The target is large ribosomal subunit protein bL21 (rplU) from Prochlorococcus marinus.

Target sequence: MAEKPAAKPKAAAAKAEAKDQSDSYAIVEASGQQFWLQPNRYYDLDRLQAAVDDTVTLENVLLIKDGKNDTTVGQPYVKGASVELKVMDHRRGPKIIVYKMRPKKKTRRKNGHRQELTRVMVQSISIDGKALS

Starting antibody Fv, numbered sequentially along each chain: VH: QVQLQESGPGLVKPSQTLSLTCTVSGYSITSLYYWHWIRQHPGKGLEWIGSIYYSGATKYNPSLKSLVTISADTSKNQFSLKLSSVTAADTAVYYCARSELDLMGYFDYWGQGTTVTVSS VL: DIQMTQSPSSVSASVGDRVTITCKASSSISSYVAWYQQKPGKAPEPLIYAASSLQSGVPSRFSGSGSGTDFTLTISSLQPEDFATYYCQQYYMFPLTFGQGTKLEIK

Structure prediction before any mutation:
Amino acid sequence: MAEKPAAKPKAAAAKAEAKDQSDSYAIVEASGQQFWLQPNRYYDLDRLQAAVDDTVTLENVLLIKDGKNDTTVGQPYVKGASVELKVMDHRRGPKIIVYKMRPKKKTRRKNGHRQELTRVMVQSISIDGKALS
Amino acid sequence: QVQLQESGPGLVKPSQTLSLTCTVSGYSITSLYYWHWIRQHPGKGLEWIGSIYYSGATKYNPSLKSLVTISADTSKNQFSLKLSSVTAADTAVYYCARSELDLMGYFDYWGQGTTVTVSS
Amino acid sequence: DIQMTQSPSSVSASVGDRVTITCKASSSISSYVAWYQQKPGKAPEPLIYAASSLQSGVPSRFSGSGSGTDFTLTISSLQPEDFATYYCQQYYMFPLTFGQGTKLEIK
Repeated sequence: MAEKPAAKPKAAAAKAEAKDQSDSYAIVEASGQQFWLQPNRYYDLDRLQAAVDDTVTLENVLLIKDGKNDTTVGQPYVKGASVELKVMDHRRGPKIIVYKMRPKKKTRRKNGHRQELTRVMVQSISIDGKALS
Repeated sequence: QVQLQESGPGLVKPSQTLSLTCTVSGYSITSLYYWHWIRQHPGKGLEWIGSIYYSGATKYNPSLKSLVTISADTSKNQFSLKLSSVTAADTAVYYCARSELDLMGYFDYWGQGTTVTVSS
Repeated sequence: DIQMTQSPSSVSASVGDRVTITCKASSSISSYVAWYQQKPGKAPEPLIYAASSLQSGVPSRFSGSGSGTDFTLTISSLQPEDFATYYCQQYYMFPLTFGQGTKLEIK
């Protein structure tokens, strides 16, 4: 059985490293706000015009951290960067501080308002079409 | 009171498709909850298989890739698991479970579990 | 994937003892940790969510702590019904993953 020598090729090792998901993130801008997005986590964004199960791509990427070390900072955006999202559901936001404490009259920003939101799952973060995570 | 009950055959032959159903009582499966399948291998502990969201969206464990399908039948208030091309490694106790909207992935209710053996 | 590593694998203890079980995540998961108790032949039952929040109906002798990567479950004074297997689980990132379990046995 004369298989090729050796040692996983560098390309194979690079692919294996590209699947390391736990330390990568992107900071994106949407609706004047910044969101810290990690692969395979869900987030509630302002309502998107996409159906459940659709993929949405965000391109206003301010910063990308690639794995453990590399950080790319945009000026203002990282060129060629994108974050791919899957739409999981559409919902209205709940009130915020209800069960954490029972204080006095807490606030003005409270209640009564429920923002329209879309829950998304981050599928991948990419630069120039090459997935980082 | 919410109750989840798994049902399906306890014995499946290798290469066949394992089909299980979770019947939910107490709430509609279209309520604001997430519905999951989890299995427990003999001596190996717990493994999340996948989820179906109240919206109908699904998420699967990548380790099972295209072998798993989770679907819902809202008219029967049930959600189901299909696992194709089973082997002895798929022998396990299979649980269905629930998560609340704001605690997605935390399993606050579990079914009793059903044992599935994959054997000739 | 985020690995959850529990220690010890098993503990022998007596009724009334204080027991601590640890769980370590392979990367930071904030406080997105749950703990479950499983008795033989039964489904797991939730004890703790969000690292330290006690599930409704769970006795106050159970407590959880930790954030980031290191988490603990503590039983302050063991009762006979506490002899079981305990699992930690992260729900920070998919796929959802469990620790390998800690078996708590009678000494």

All structures and outcomes here are computational: a prediction, not an assay, decides each result.

## Step 1: heavy M104F

Compared with the starting design, which is the first template, the binder carrying heavy M104F shows a probable loss of predicted affinity. In CDR-H3, heavy Met104 rests against target Tyr42, and Phe104 does the same. Light Tyr92 gains a hydrogen bond to target Arg41 and light Phe94 reaches target Tyr42, so the contacts do not explain a decline. The template is unchanged.

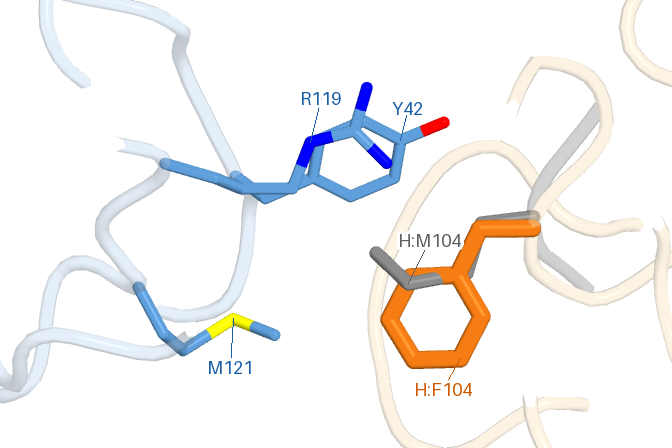
Heavy M104F, with the old side chain in gray, the new one in orange, and target Tyr42, Arg119 and Met121 in blue. Each close-up shows one of several predicted models, with close polar atoms joined by dashes; a bond that most other predictions lack is treated as absent in the text.

## Step 2: light M93N

For light M93N, the predicted consequence for complex formation is a large loss. Light Met93, in CDR-L3, lies against target Ser22, Gln38, Asn40 and Arg41. With Asn93 the binder cannot be placed reliably, so its new contacts are unknown. Although these neighbors are polar, a short amide may be unable to cover them as the long, flexible methionine does. Met93 stays.

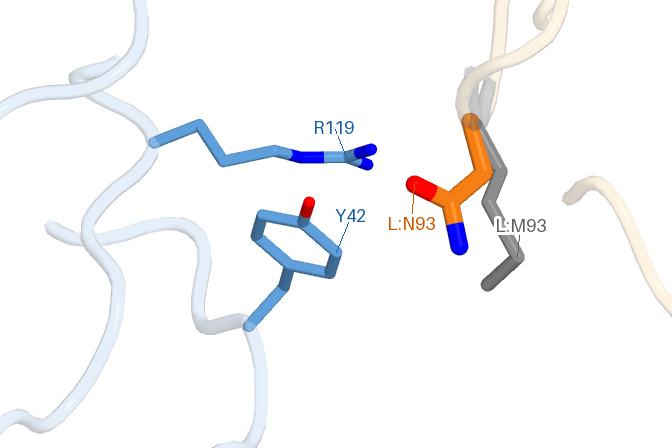
Light M93N with target Tyr42 and Arg119, the old binder overlaid on the new pose.

## Step 3: heavy M104L

Swapping in heavy M104L is expected to make the antibody a stronger binder. Heavy Leu104 keeps methionine's contact with target Tyr42, while heavy Thr58 loses a backbone hydrogen bond to target Lys86. The contacts alone do not account for the gain. Leucine may fit beside the tyrosine better than either flexible methionine or bulky phenylalanine. This variant becomes the template.

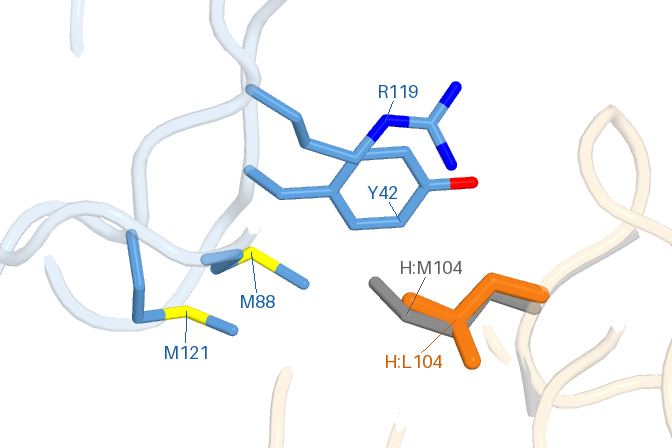
Heavy M104L with target Tyr42, Met88, Arg119 and Met121.

## Step 4: heavy Y34K + D102Q

With heavy Y34K + D102Q, the modelled complex seems far more loosely bound. In the template, heavy Tyr34 of CDR-H1 hydrogen bonds to target Asp89 and Arg119, and heavy Asp102 of CDR-H3 forms a salt bridge with target Arg91. The variant has no dependable binding geometry. Adding a positive charge and removing a negative one plausibly suits these arginines poorly, but the two effects are not separated here. Neither substitution is kept.

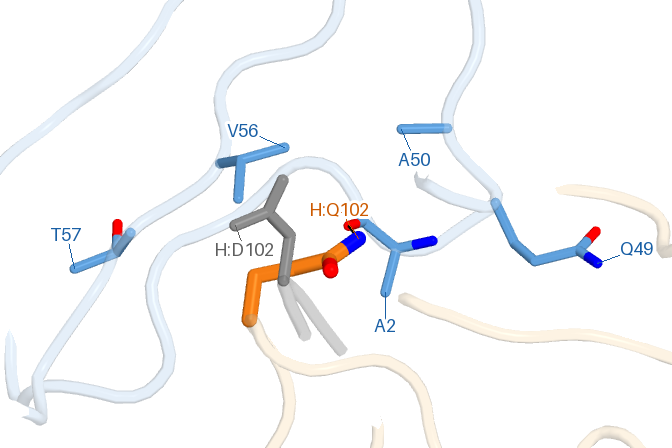
Heavy D102Q with target Gln49, Ala50, Val56 and Thr57, the old binder overlaid on the new pose.

## Step 5: light M93S

After light M93S, the antibody is predicted to bind much more loosely. Light Met93 contacts target Asn40 and Arg41 in the current template, whereas the Ser93 complex is too uncertain to interpret. Serine, like asparagine, is shorter and more polar than methionine, which suggests that this position needs reach and nonpolar surface. The template stands.

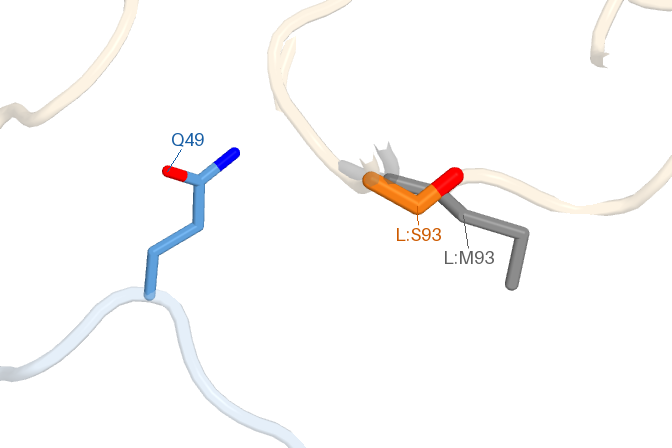
Light M93S with target Gln49, the old binder overlaid on the new pose.

## Step 6: light Y92T

Relative to the template, the binder carrying light Y92T shows a large loss of computed affinity. Light Tyr92, in CDR-L3, lies against target Gln38 and Arg41, with a hydrogen bond to the first and a backbone hydrogen bond to the second. No trustworthy arrangement emerges for Thr92. Threonine retains a hydroxyl, but probably cannot replace the ring's surface or span the same distance. Tyr92 is retained.

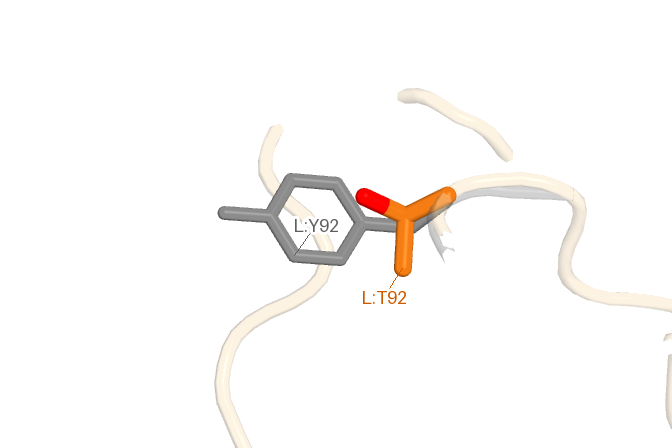
Light Y92T, the old binder overlaid on the new pose, with no target residue near enough to draw.

## Step 7: heavy S55V + light S27Q

The computed effect of heavy S55V + light S27Q on complex formation is a large loss. Heavy Ser55, in CDR-H2, sits against target Val52 and Asp89 and hydrogen bonds to the backbone of target Met88. Light Ser27, in CDR-L1, only grazes target Ser22. The variant's placement is uncertain. Valine cannot make the serine's side-chain hydrogen bond, making it the likelier cause, though neither substitution is tested alone. Both are dropped.

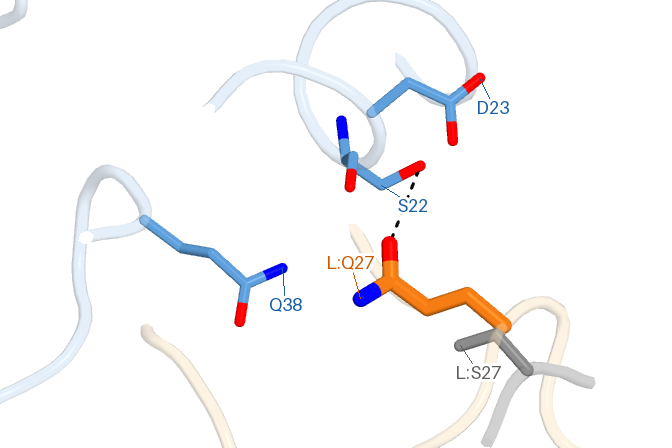
Light S27Q with target Ser22, Asp23 and Gln38.

## Step 8: heavy A57S + D102E

Introducing heavy A57S + D102E is predicted to give a stronger binder. In CDR-H2, heavy Ser57 keeps alanine's contact with target Met88 and adds a hydrogen bond to target Asp53. Heavy Glu102 preserves the salt bridge to target Arg91, although the longer acid comes near the like charge of target Asp44.

The binder also shifts, restoring the bond from heavy Thr58 to target Lys86 and the contact of light Met93 with target Gln38. The gain could come from the hydroxyl, the longer acid or both. The pair enters the template.

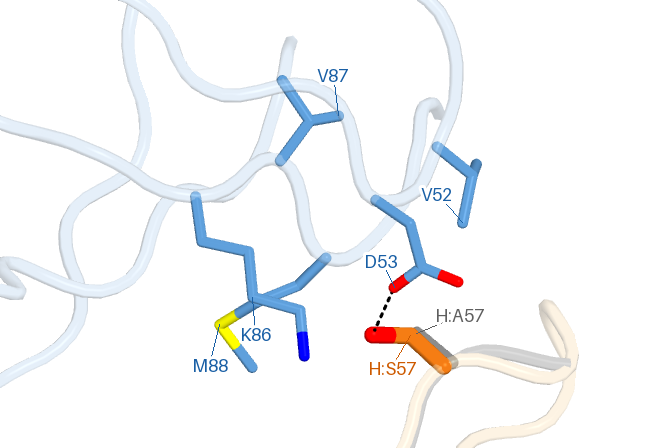
Heavy A57S with target Val52, Asp53, Lys86, Val87 and Met88.

## Step 9: heavy S57A + E102Q

With heavy S57A + E102Q, the predicted complex seems much more loosely bound. The substitutions remove the hydroxyl that bonds to target Asp53 and the charge that pairs with target Arg91, and the binder's position becomes unreliable. Heavy Ala57 is tolerated in earlier templates that have an acid at heavy position 102, so suspicion falls mainly on the neutral glutamine. Neither is carried forward.

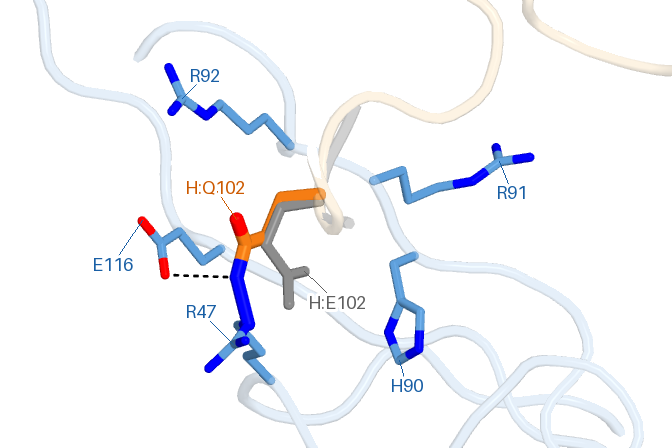
Heavy E102Q with target Arg47, His90, Arg91, Arg92 and Glu116, the old binder overlaid on the new pose.

## Step 10: heavy E102M

After heavy E102M, the antibody is expected to bind far more loosely. Methionine offers length similar to glutamate's but cannot form its salt bridge with target Arg91, and no well-defined complex results. This single substitution, read alongside the two glutamine variants, suggests that negative charge is what matters here. Heavy Glu102 stays.

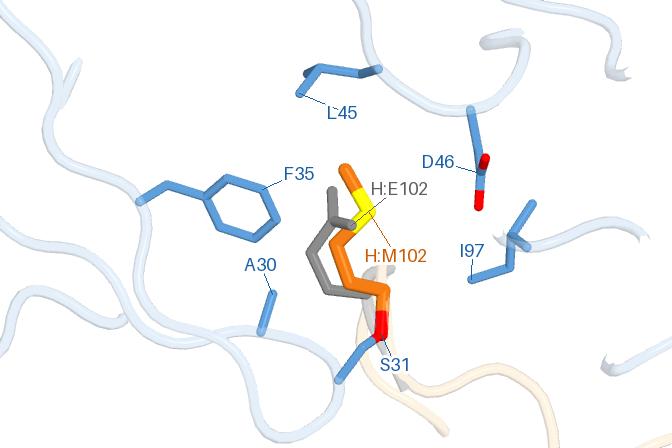
Heavy E102M with target Phe35, Leu45, Asp46 and Ile97, the old binder overlaid on the new pose.

## Step 11: heavy L101E

Against the template, the binder carrying heavy L101E shows a slight gain in predicted affinity. Heavy Leu101, in CDR-H3, leans on target Arg91 and makes a backbone hydrogen bond to target Arg119. Glu101 keeps both interactions and adds a salt bridge to that same Arg91. The binder shifts, and heavy Glu102 no longer sits close to target Asp44. Better charge matching may explain the small benefit. Heavy Glu101 joins the template.

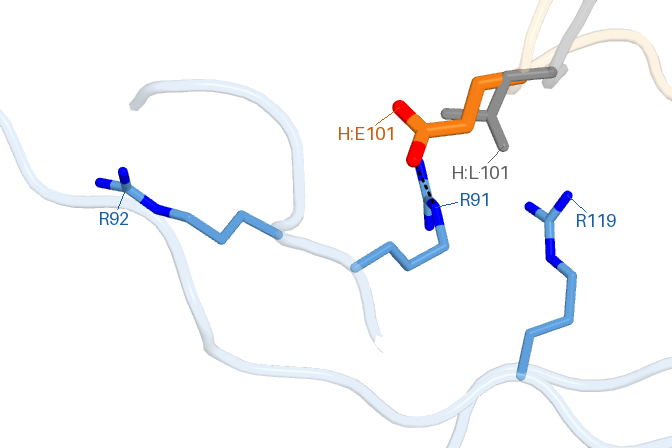
Heavy L101E with target Arg91, Arg92 and Arg119.

## Step 12: light S28Y

For light S28Y, the modelled consequence for complex formation is essentially no difference. Light Ser28, in CDR-L1, has no consistent partner, while Tyr28 reaches target Ala12. As the binder shifts, heavy Tyr34 meets target Met88 and heavy Glu102 forms a backbone hydrogen bond with target Ala2. Heavy Tyr53 moves from target Met88 to Asp89, which loses its contacts with heavy Tyr54. These exchanges may cancel out. The template is unchanged.

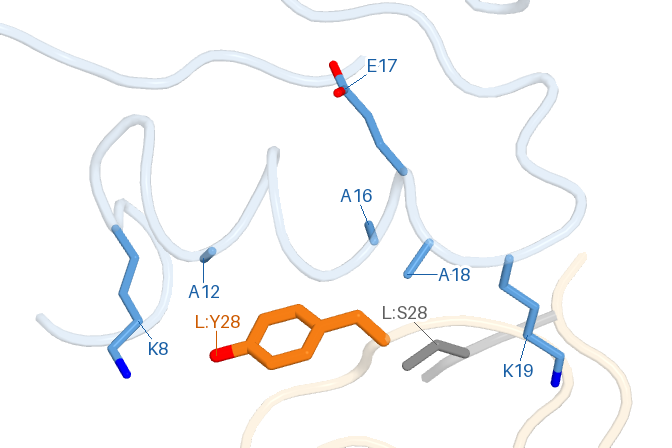
Light S28Y with target Lys8, Ala12, Ala16 and Lys19.

## Step 13: heavy S55Q

Swapping in heavy S55Q is predicted to leave the antibody a weaker binder. Heavy Gln55 still touches target Val52 and Asp89 and now reaches target His90, but its hydrogen bond moves along the target backbone from Met88 to His90. Neighboring heavy Tyr54 loses its hydrogen bond to target Asp89. Together with the valine variant, this suggests that the site prefers a residue both small and polar. Heavy Ser55 is kept.

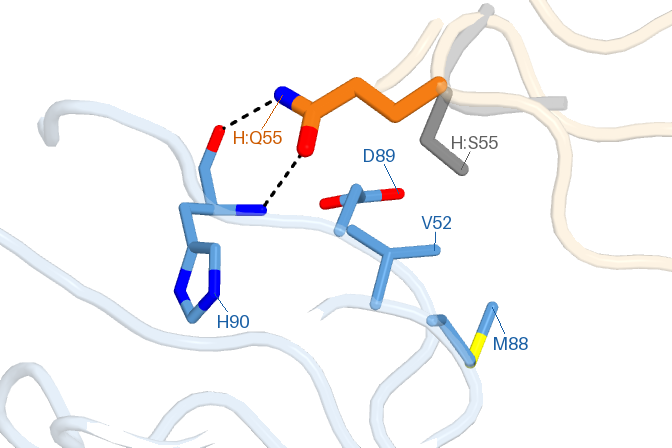
Heavy S55Q with target Val52, Met88, Asp89 and His90.

## Step 14: light S28W

With light S28W, the modelled complex seems about as tightly bound as before. Unlike serine, light Trp28 lies against target Ala12, Lys15, Ala16 and Lys19, and light Tyr32 gains contacts with target Ala7 and Pro9. Meanwhile, target Arg91 loses its packing with heavy Glu101 and its salt bridge with heavy Glu102, which now sits near the like charge of target Glu3. The added N-terminal contacts may merely offset these costs. Light Ser28 stays.

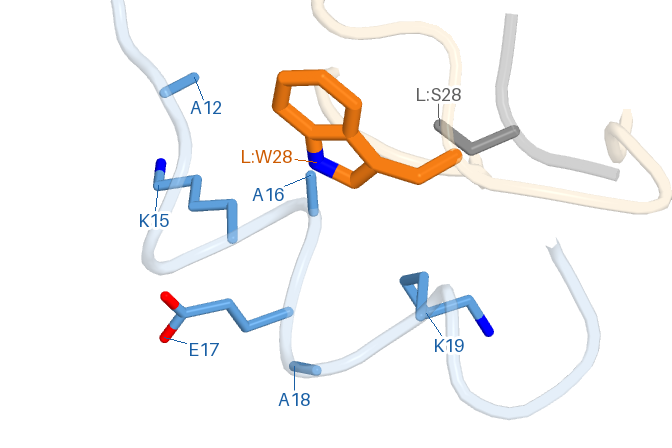
Light S28W with target Ala12, Lys15, Ala16 and Lys19.

## Final design and target preferences

The best design overall is the template from step 11, carrying heavy A57S + L101E + D102E + M104L. Its predicted binding is far better than that of the start, and its interface is modelled with confidence.

Final sequence: VH: QVQLQESGPGLVKPSQTLSLTCTVSGYSITSLYYWHWIRQHPGKGLEWIGSIYYSGSTKYNPSLKSLVTISADTSKNQFSLKLSSVTAADTAVYYCARSEEELLGYFDYWGQGTTVTVSS VL: DIQMTQSPSSVSASVGDRVTITCKASSSISSYVAWYQQKPGKAPEPLIYAASSLQSGVPSRFSGSGSGTDFTLTISSLQPEDFATYYCQQYYMFPLTFGQGTKLEIK

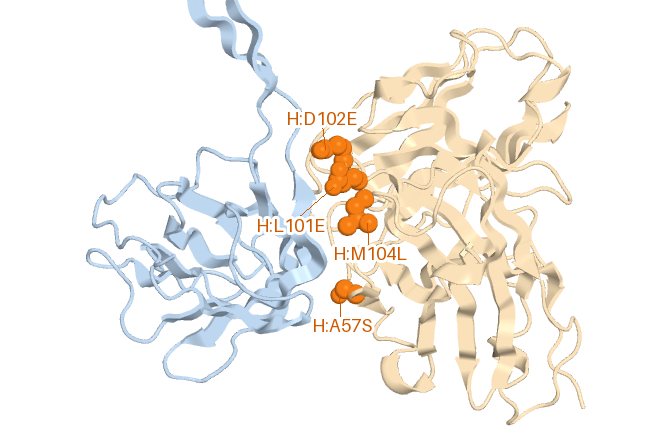
The whole final complex, with the target in pale blue, the binder in pale orange and side chains that differ from the start as orange spheres.

The predictions favor an acidic CDR-H3 facing target Arg91: a negative charge at heavy position 102 above all, with a slight further benefit from heavy Glu101. Against target Tyr42, they prefer leucine at heavy position 104 to methionine or phenylalanine.

Around target Met88, they favor small hydroxyl side chains in CDR-H2, namely heavy Ser55 and possibly Ser57, whose benefit is seen only together with heavy Glu102. Along target Gln38, Asn40 and Arg41, they favor the aromatic light Tyr92 and the long, nonpolar light Met93. Heavy Tyr34, Tyr53, Tyr54 and Lys59 and light Phe94 complete the modelled interface, though none is varied alone.

The predictions argue against neutralizing heavy position 102, enlarging heavy Ser55, or placing short polar residues at light positions 92 and 93. An aromatic residue at light position 28 adds contacts without a predicted gain, so extra contact is worth judging by what it displaces elsewhere.